# Tuning a minibinder against FlgB

The target is FlgB from Actinomycetota, a rod protein of the flagellar basal body. The sequence here may represent just one domain.

Target sequence: MSGVNLGDGVFDVTSYAMTGLTRRAELRANNIANAETPNFRAKTVDFESILSQRLRSGEVADLGMGPAGIETLRDNYVDVNGNSVDLEVETTEMIQDNLMFQAVINGFNYKADVLRSAIGGR

Starting binder, 79 residues: NDPMEAYLLQLFDGDGDDDPFGYSADAIEKLRELVQEGQRELEEARRRAEENGDDDDDIEDAEDEVFLSFLAKLIDFFN

Structure prediction before any mutation:
Amino acid sequence: MSGVNLGDGVFDVTSYAMTGLTRRAELRANNIANAETPNFRAKTVDFESILSQRLRSGEVADLGMGPAGIETLRDNYVDVNGNSVDLEVETTEMIQDNLMFQAVINGFNYKADVLRSAIGGR
Amino acid sequence: NDPMEAYLLQLFDGDGDDDPFGYSADAIEKLRELVQEGQRELEEARRRAEENGDDDDDIEDAEDEVFLSFLAKLIDFFN
């Protein structure tokens, strides 16, 4: 009756978040590399909307089997060269994404350490 | 020696814009508090489950629920 193991869902959620953050970092590096490329439109990944929905519904299984999020064009001002890269925003959000990535890893590793300290004989 | 603290210090000491570092300092403090709250809640969930005599699977489930809540809070913090 208690066959459902939330541990599998935790791994799937963590992998989904880290994959989404990694893909977003790749897109940000590409945006930054093309900050002066004519007609270049900056892109990002929205993995948080799907992750939030799954966390609220409790349906977290198999999350890592799907796409890493939804790739979208950034809603930025398009300059006179048709370029939409906002270098200051890309840099700021890269820092924020790196902070989130580290927080996810820290929380996951801390949980793993607490689990290894689980009580014996109970 | 904390890898997260070292990473954060590296971000602030690098070359670049002053404004992101100012915003990042406030965000780093709030993020640190969020992470510490999550760690405290994990310890409390384990302690309560042990006091209630829950088996290892139920203890793990309680800890997993705390972690999933932590992730939801992280998403809210950054969005």
């Amino acid at each position: 009756m208690s066959g459902v193991n939330l541990g599998d869902g935790v791994f799937d959620v963590t992998s989904y978040a880290m994959t989404g953050l990694t893909r977003r970092a790749e897109l940000r590096a590409n945006n930054i590399a093309n900050a002066e490329t004519p007609n270049f439109r900056a892109k990002t990944v929205d993995f948080e909307s799907i992750l939030s929905q799954r966390l609220r519904s409790g349906e977290v299984a198999d999350l890592g089997m799907g796409p890493a999020g939804i790739e979208t064009l950034r809603d930025n001002y398009v300059d006179v060269n048709g370029n939409s890269v906002d270098l200051e925003v890309e840099t700021t959000e890269m820092i924020q994404d790196n902070l989130m990535f580290q927080a996810v890893i820290n929380g996951f590793n801390y949980k793993a350490d607490v689990l290894r300290s689980a009580i014996g004989g109970r | 020696n904390d890898p997260m603290e070292a990473y954060l210090l590296q971000l602030f000491d690098g070359d670049g814009d002053d404004d992101p570092f100012g915003y990042s300092a406030d965000a780093i403090e709030k993020l640190r508090e969020l992470v510490q709250e999550g760690q405290r809640e994990l310890e409390e969930a384990r302690r309560r489950a042990e006091e209630n005599g829950d088996d290892d699977d139920d203890i793990e489930d309680a800890e997993d629920e705390v972690f999933l809540s932590f992730l939801a809070k992280l998403i809210d913090f950054f969005n």

The site on FlgB is mostly helical. It mixes nonpolar residues such as V10, L55, L99 and V104 with polar ones such as N106, Y110 and K111, and the binder faces it with three helices.

All structures and outcomes here are model predictions, so experiments might tell a different story. Each trial makes one change to the parent, meaning the best design so far.

## 1. Q39->W

Q: What happens when Q39, in binder helix 2, becomes tryptophan?

A: Predicted binding is reduced. Glutamine hydrogen bonds to target N106 and rests against Y110, whereas the variant cannot be placed reliably on FlgB. The bulky double ring may be hard to accommodate here. Q39 stays.

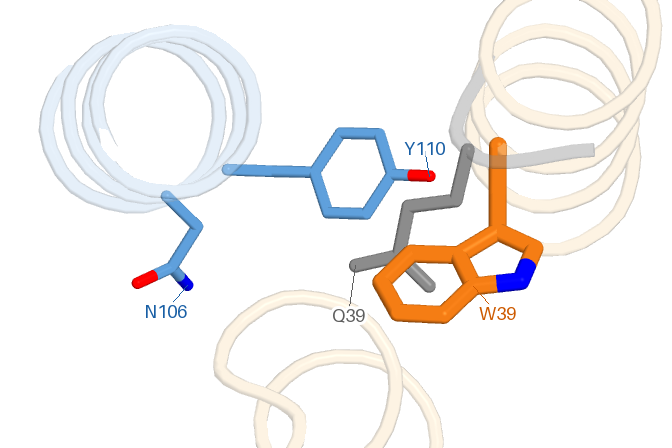
Q39->W beside target N106 and Y110, with the old side chain gray, the new one orange and target residues blue. In every panel, a dashed line is a polar contact in that particular model; some don't hold up in repeat predictions, and the text doesn't count them.

## 2. G22->A

Q: How does the binder respond to G22->A in a loop?

A: It performs about the same in silico, and glycine remains. Neither residue has a lasting contact with FlgB. Binder I28 loses touch with target L99, at no evident cost.

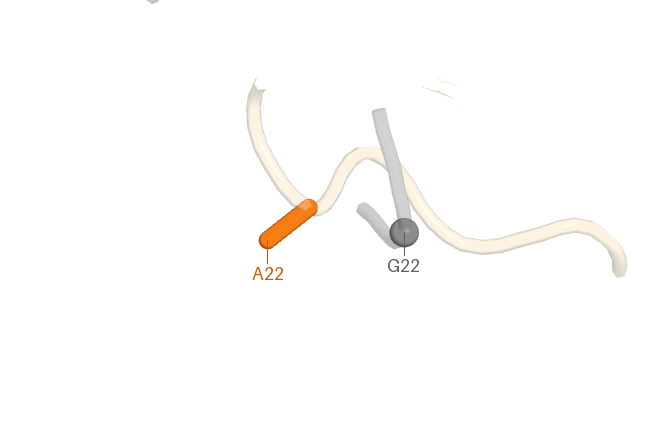
G22->A, with no target residue near enough to draw.

## 3. F67->L

Q: What does F67->L do in binder helix 3?

A: The variant is far less likely to bind, by the model, and is dropped. The parent's ring lies among target V10, G107, F108 and K111, but leucine yields no dependable binding mode. Since G107 has no side chain, it probably leaves a hollow that a broad ring fills better.

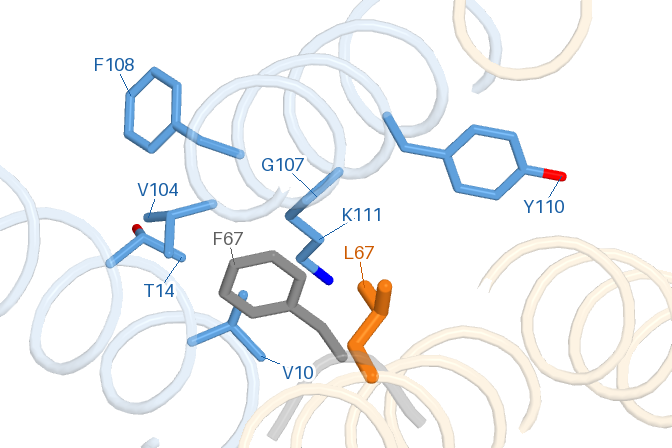
F67->L among target V10, T14, V104, G107, F108, Y110 and K111.

## 4. Q39->F

Q: How does Q39->F in helix 2 compare with the parent?

A: Predicted binding is essentially unchanged, so Q39 stays. Phenylalanine gives up the hydrogen bond to target N106 but lies against N106, G107 and Y110, while some contacts shift elsewhere, mainly in binder helix 1. Packing may offset the lost bond, which suggests that tryptophan's difficulty is its size or shape.

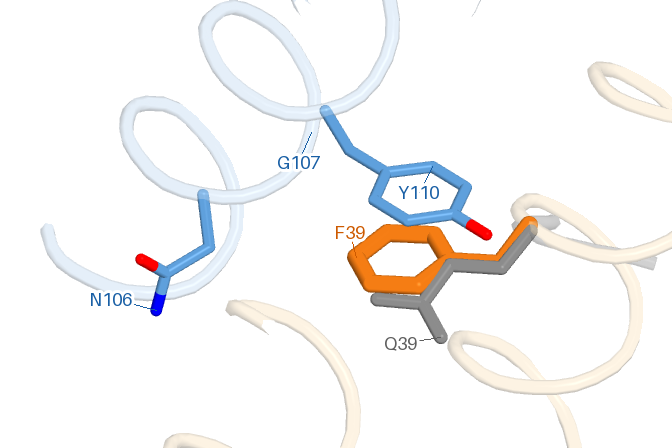
Q39->F with target N106, G107 and Y110.

## 5. L74->F

Q: What follows from L74->F in helix 3?

A: This design is far inferior by the score, and leucine is retained. L74 sits against target A103 and V104, and with phenylalanine the model finds no convincing complex. The helices may approach too closely here to admit a rigid ring.

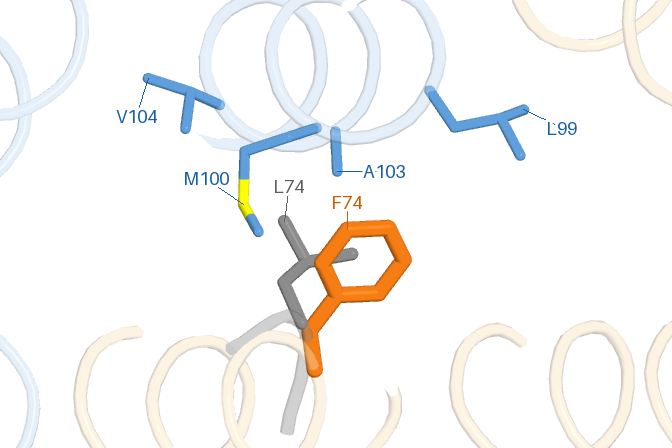
L74->F near target L99, M100, A103 and V104.

## 6. F70->P

Q: How does F70->P, also in helix 3, fare?

A: It underperforms badly in silico and is discarded. F70 covers target A103, while the variant's placement is uncertain. Proline removes the aromatic surface and lacks the backbone NH used in helical hydrogen bonding, so either effect could contribute.

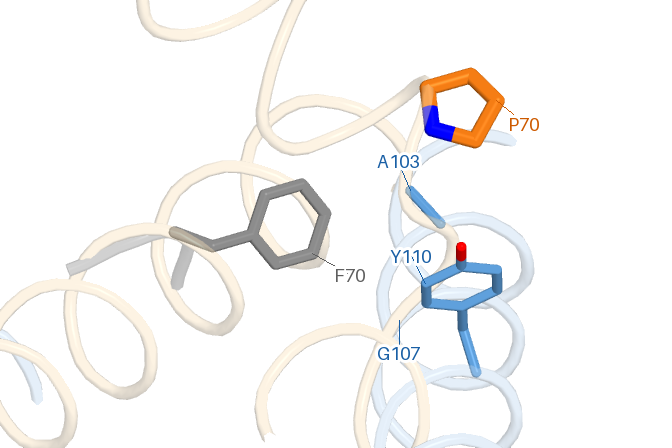
F70->P with target A103, G107 and Y110, the variant overlaid on the earlier design's pose.

## 7. D17->H

Q: What is the effect of D17->H, which removes a negative charge from a binder loop?

A: The two designs are about level by the score, and D17 stays. Neither side chain consistently reaches FlgB. Contacts from binder Y7 to target N98 and binder I28 to target L99 disappear without a clear penalty.

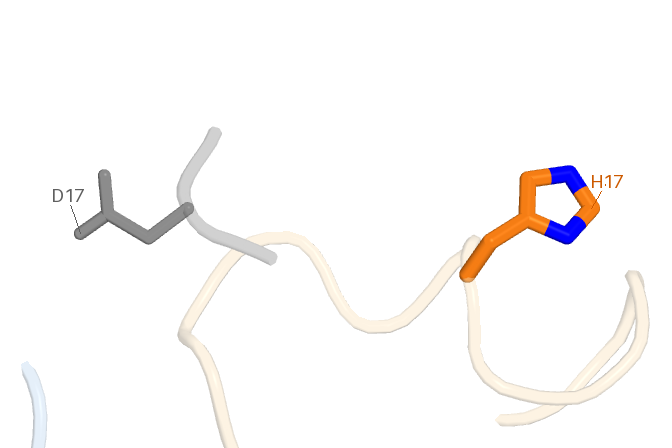
D17->H, with the old binder overlaid on the new pose and no target residue close enough to show.

## 8. E43->D

Q: What comes of shortening an acidic side chain in helix 2 with E43->D?

A: Predicted binding is improved, and this variant becomes the parent. Aspartate keeps the hydrogen bond to target Y110 and also nestles against that residue, although binder I28 loses its contact with target L99. A shorter, less flexible side chain may hold the tyrosine more snugly.

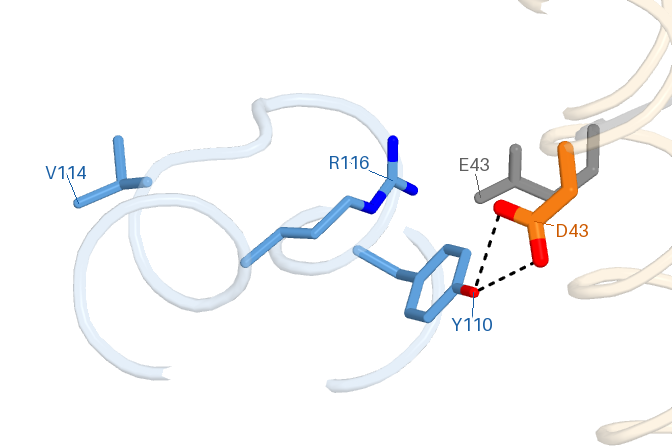
E43->D with target Y110, V114 and R116.

## 9. Y23->L

Q: Does the loop change Y23->L make a difference?

A: Hardly any, by the model, so tyrosine remains. Y23 touches target Q96 and L99, while leucine reaches only L99. The ring and its contact with Q96 appear dispensable.

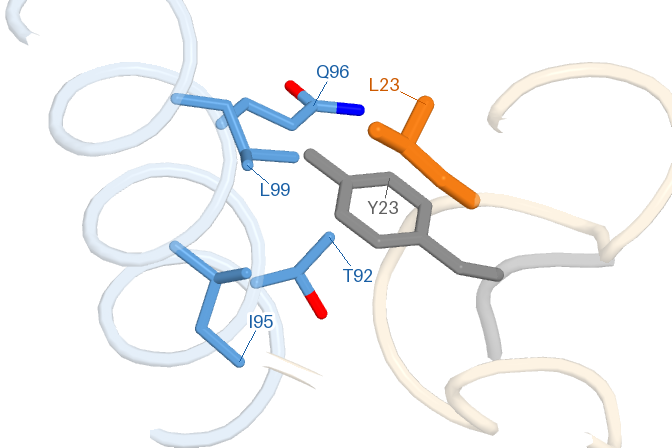
Y23->L near target T92, I95, Q96 and L99.

## 10. A72->T

Q: Where does A72->T in helix 3 leave the design?

A: It is about as likely to bind, by the model, and the change is not kept. Alanine grazes target L55, and threonine grazes both L55 and R56. Among other shifts, binder D76 gains a salt bridge to target R56 and binder E63 loses contact with target K111, for no apparent net benefit.

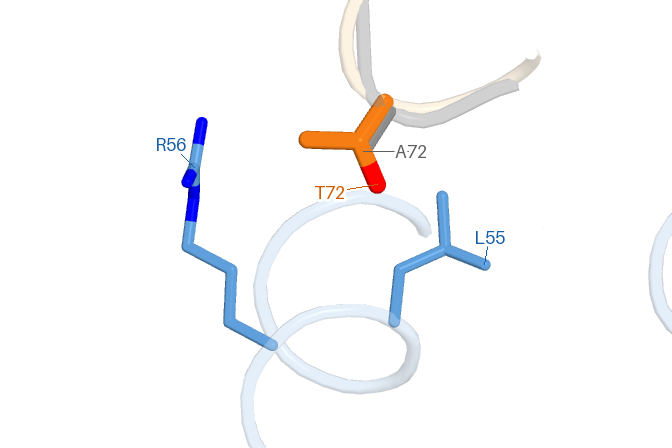
A72->T beside target L55 and R56.

## 11. Y7->S

Q: What happens when Y7->S removes a ring from helix 1?

A: Predicted binding is much the same, and Y7 stays. Tyrosine leans on target Q102, whereas serine has no regular partner. Binder F12 picks up a contact with target N106, which may compensate.

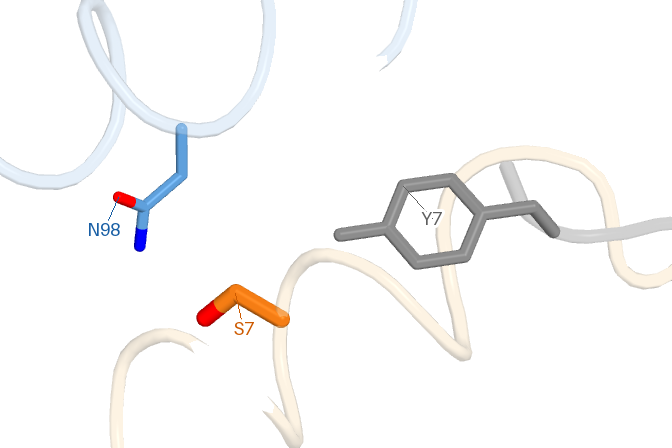
Y7->S with target N98, the old binder superimposed on the new pose.

## 12. F21->Y

Q: How does adding a hydroxyl with F21->Y affect this loop position?

A: The variant roughly matches the parent in silico and is set aside. Phenylalanine contacts target I95, while tyrosine only brushes T92. The I95 contact therefore seems to contribute little.

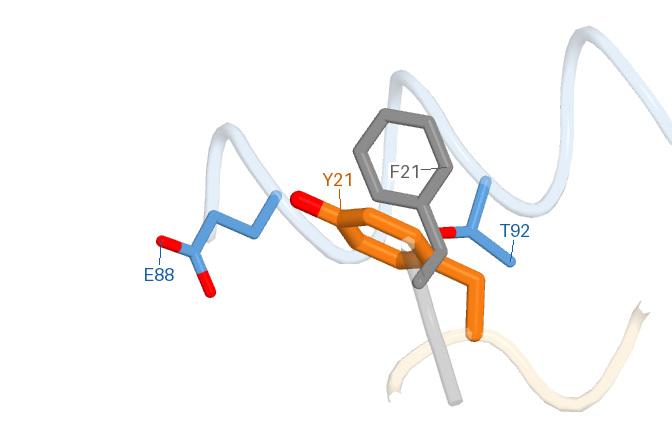
F21->Y with target E88 and T92, the old binder overlaid on the new pose.

## 13. L42->H

Q: What does the more polar side chain of L42->H do in helix 2?

A: The design is superior by the score, so H42 joins D43 in the parent. Histidine preserves leucine's contacts with target Y110 and K111 and adds V114, while binder E63 slips away from target K111. A flat, polar ring plausibly suits this mix of aromatic, charged and nonpolar neighbors.

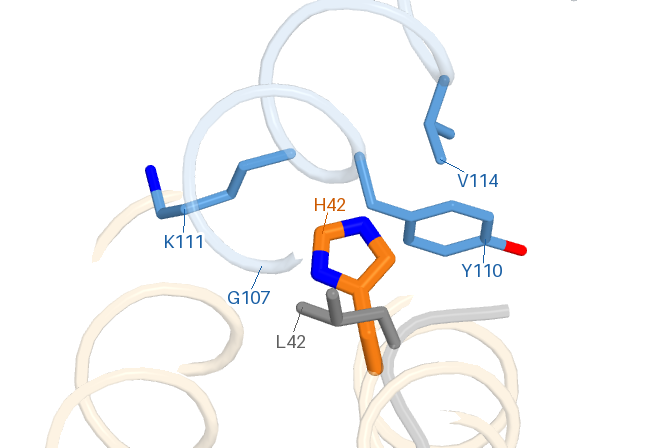
L42->H among target G107, Y110, K111 and V114.

## 14. L71->F

Q: How does L71->F in helix 3 turn out?

A: It underperforms the parent in silico, and leucine stays. The ring retains target V13 and V104 and also reaches T14, A17 and L51. However, binder Q39 loses its hydrogen bond to target N106, and binder D64 loses both its contact with target L6 and its bond to the G7 backbone. Added bulk may nudge the binder out of position.

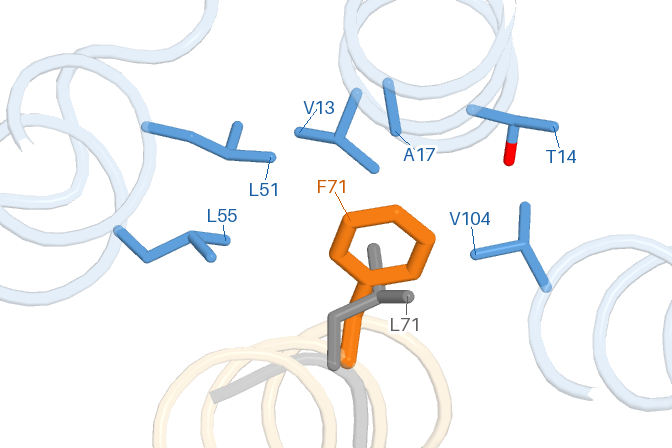
L71->F among target V13, T14, A17, L51, L55 and V104.

## 15. D64->S

Q: What results from removing a charge in helix 3 with D64->S?

A: Predicted binding is roughly unchanged, so D64 remains. Aspartate touches target L6, V10 and K111, hydrogen bonds to the G7 backbone and forms a salt bridge with K111. Serine keeps only L6, but binder E60 now pairs with target K111, perhaps covering the loss.

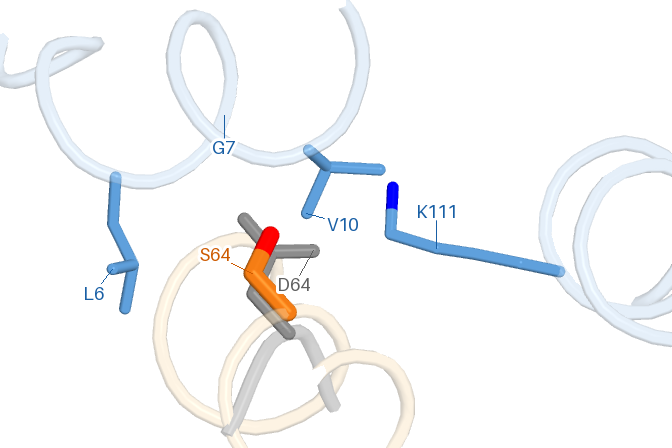
D64->S with target L6, G7, V10 and K111.

## 16. F78->W

Q: What does F78->W do near the end of helix 3?

A: The variant is less likely to bind, by the model, and is not carried forward. Tryptophan keeps the contacts with target Q96, L99 and M100 and adds a hydrogen bond to the Q96 backbone. Yet binder Y23 parts from target I95 and L99, and binder D64 from target L6. The larger ring may disturb more than its new bond repays.

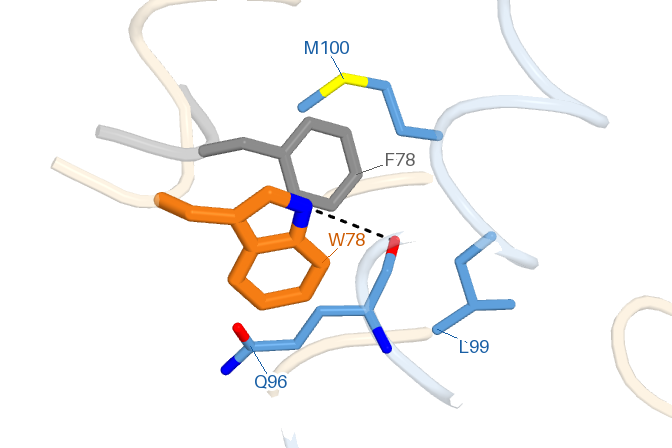
F78->W against target Q96, L99 and M100.

## 17. F70->N

Q: How does helix 3 take an amide side chain, with F70->N?

A: Predicted binding is sharply reduced, and F70 stays. The parent's ring rests on target A103, but asparagine gives no trustworthy docked arrangement. Since proline also fares poorly here, the shared loss of a large nonpolar surface is a likelier explanation than helix distortion alone.

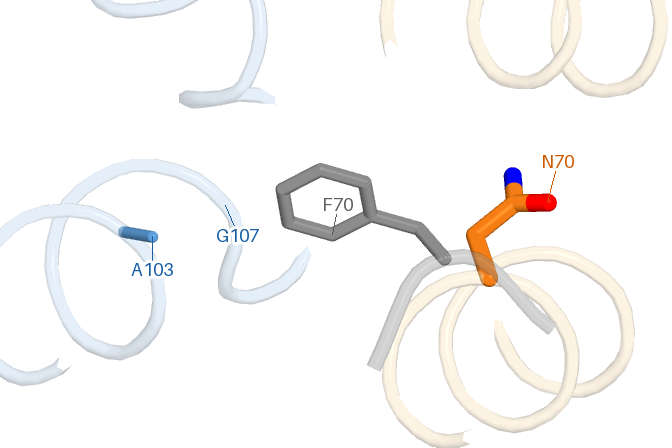
F70->N beside target A103 and G107.

## 18. E63->L

Q: What happens when E63->L swaps a charge for a nonpolar group in helix 3?

A: The variant outperforms the parent in silico and replaces it. Glutamate only skims target K111, whereas leucine settles against K111, V114 and L115, probably a better match for this largely hydrocarbon patch. Binder R46 gains a hydrogen bond to target S117, and binder D56 reaches target I119. These gains seem to outweigh some lost packing at binder H42, D64 and L71.

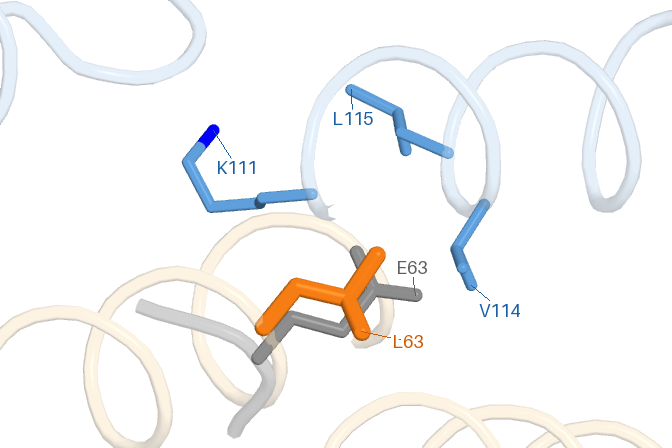
E63->L with target K111, V114 and L115.

## 19. F12->Y

Q: What is the effect of F12->Y in helix 1?

A: The designs are comparable by the score, and F12 is retained. Phenylalanine has only a glancing contact with target L99 and tyrosine has no persistent one, so little seems to be at stake.

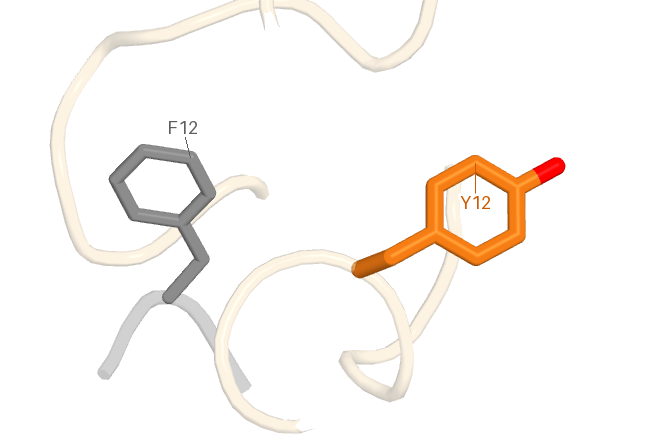
F12->Y, with the old binder superimposed on the new pose and no target residue near enough to draw.

## The best design and what FlgB wants

The best design carries E43->D, L42->H and E63->L. By the model, it is far more likely to bind than the starting binder, and its interface is predicted with confidence.

Final sequence: NDPMEAYLLQLFDGDGDDDPFGYSADAIEKLRELVQEGQREHDEARRRAEENGDDDDDIEDALDEVFLSFLAKLIDFFN

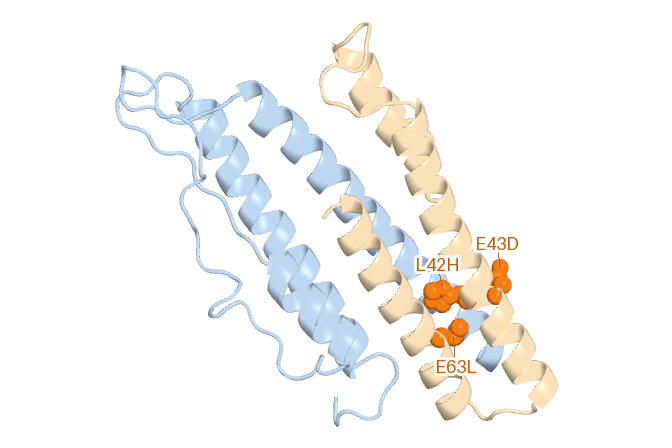
The whole final complex, with the target pale blue, the binder pale orange and side chains that differ from the start as orange spheres.

The predictions favor a closely fitted nonpolar face on binder helix 3. They prefer phenylalanine at positions 67 and 70, over the target's small G107 and A103, and at 78, against target Q96, L99 and M100. Leucine suits position 71 near target V13, position 74 against target A103 and V104, and position 63, where it extends the face onto target V114 and L115.

On binder helix 2, they favor polar side chains that also pack around target Y110: histidine at 42 and a hydrogen-bonding aspartate at 43. Position 39 accepts glutamine or phenylalanine. An acidic partner for target K111 can apparently come from binder position 64 or 60, and the tested positions in helix 1 and the loops tolerate the changes tried.

The predictions argue against giving up the rings at binder positions 67 and 70, enlarging 71, 74 or 78, and placing tryptophan at 39. Extra contacts at one position do not ensure better predicted binding, so each side chain is best judged by how the whole interface fits around it.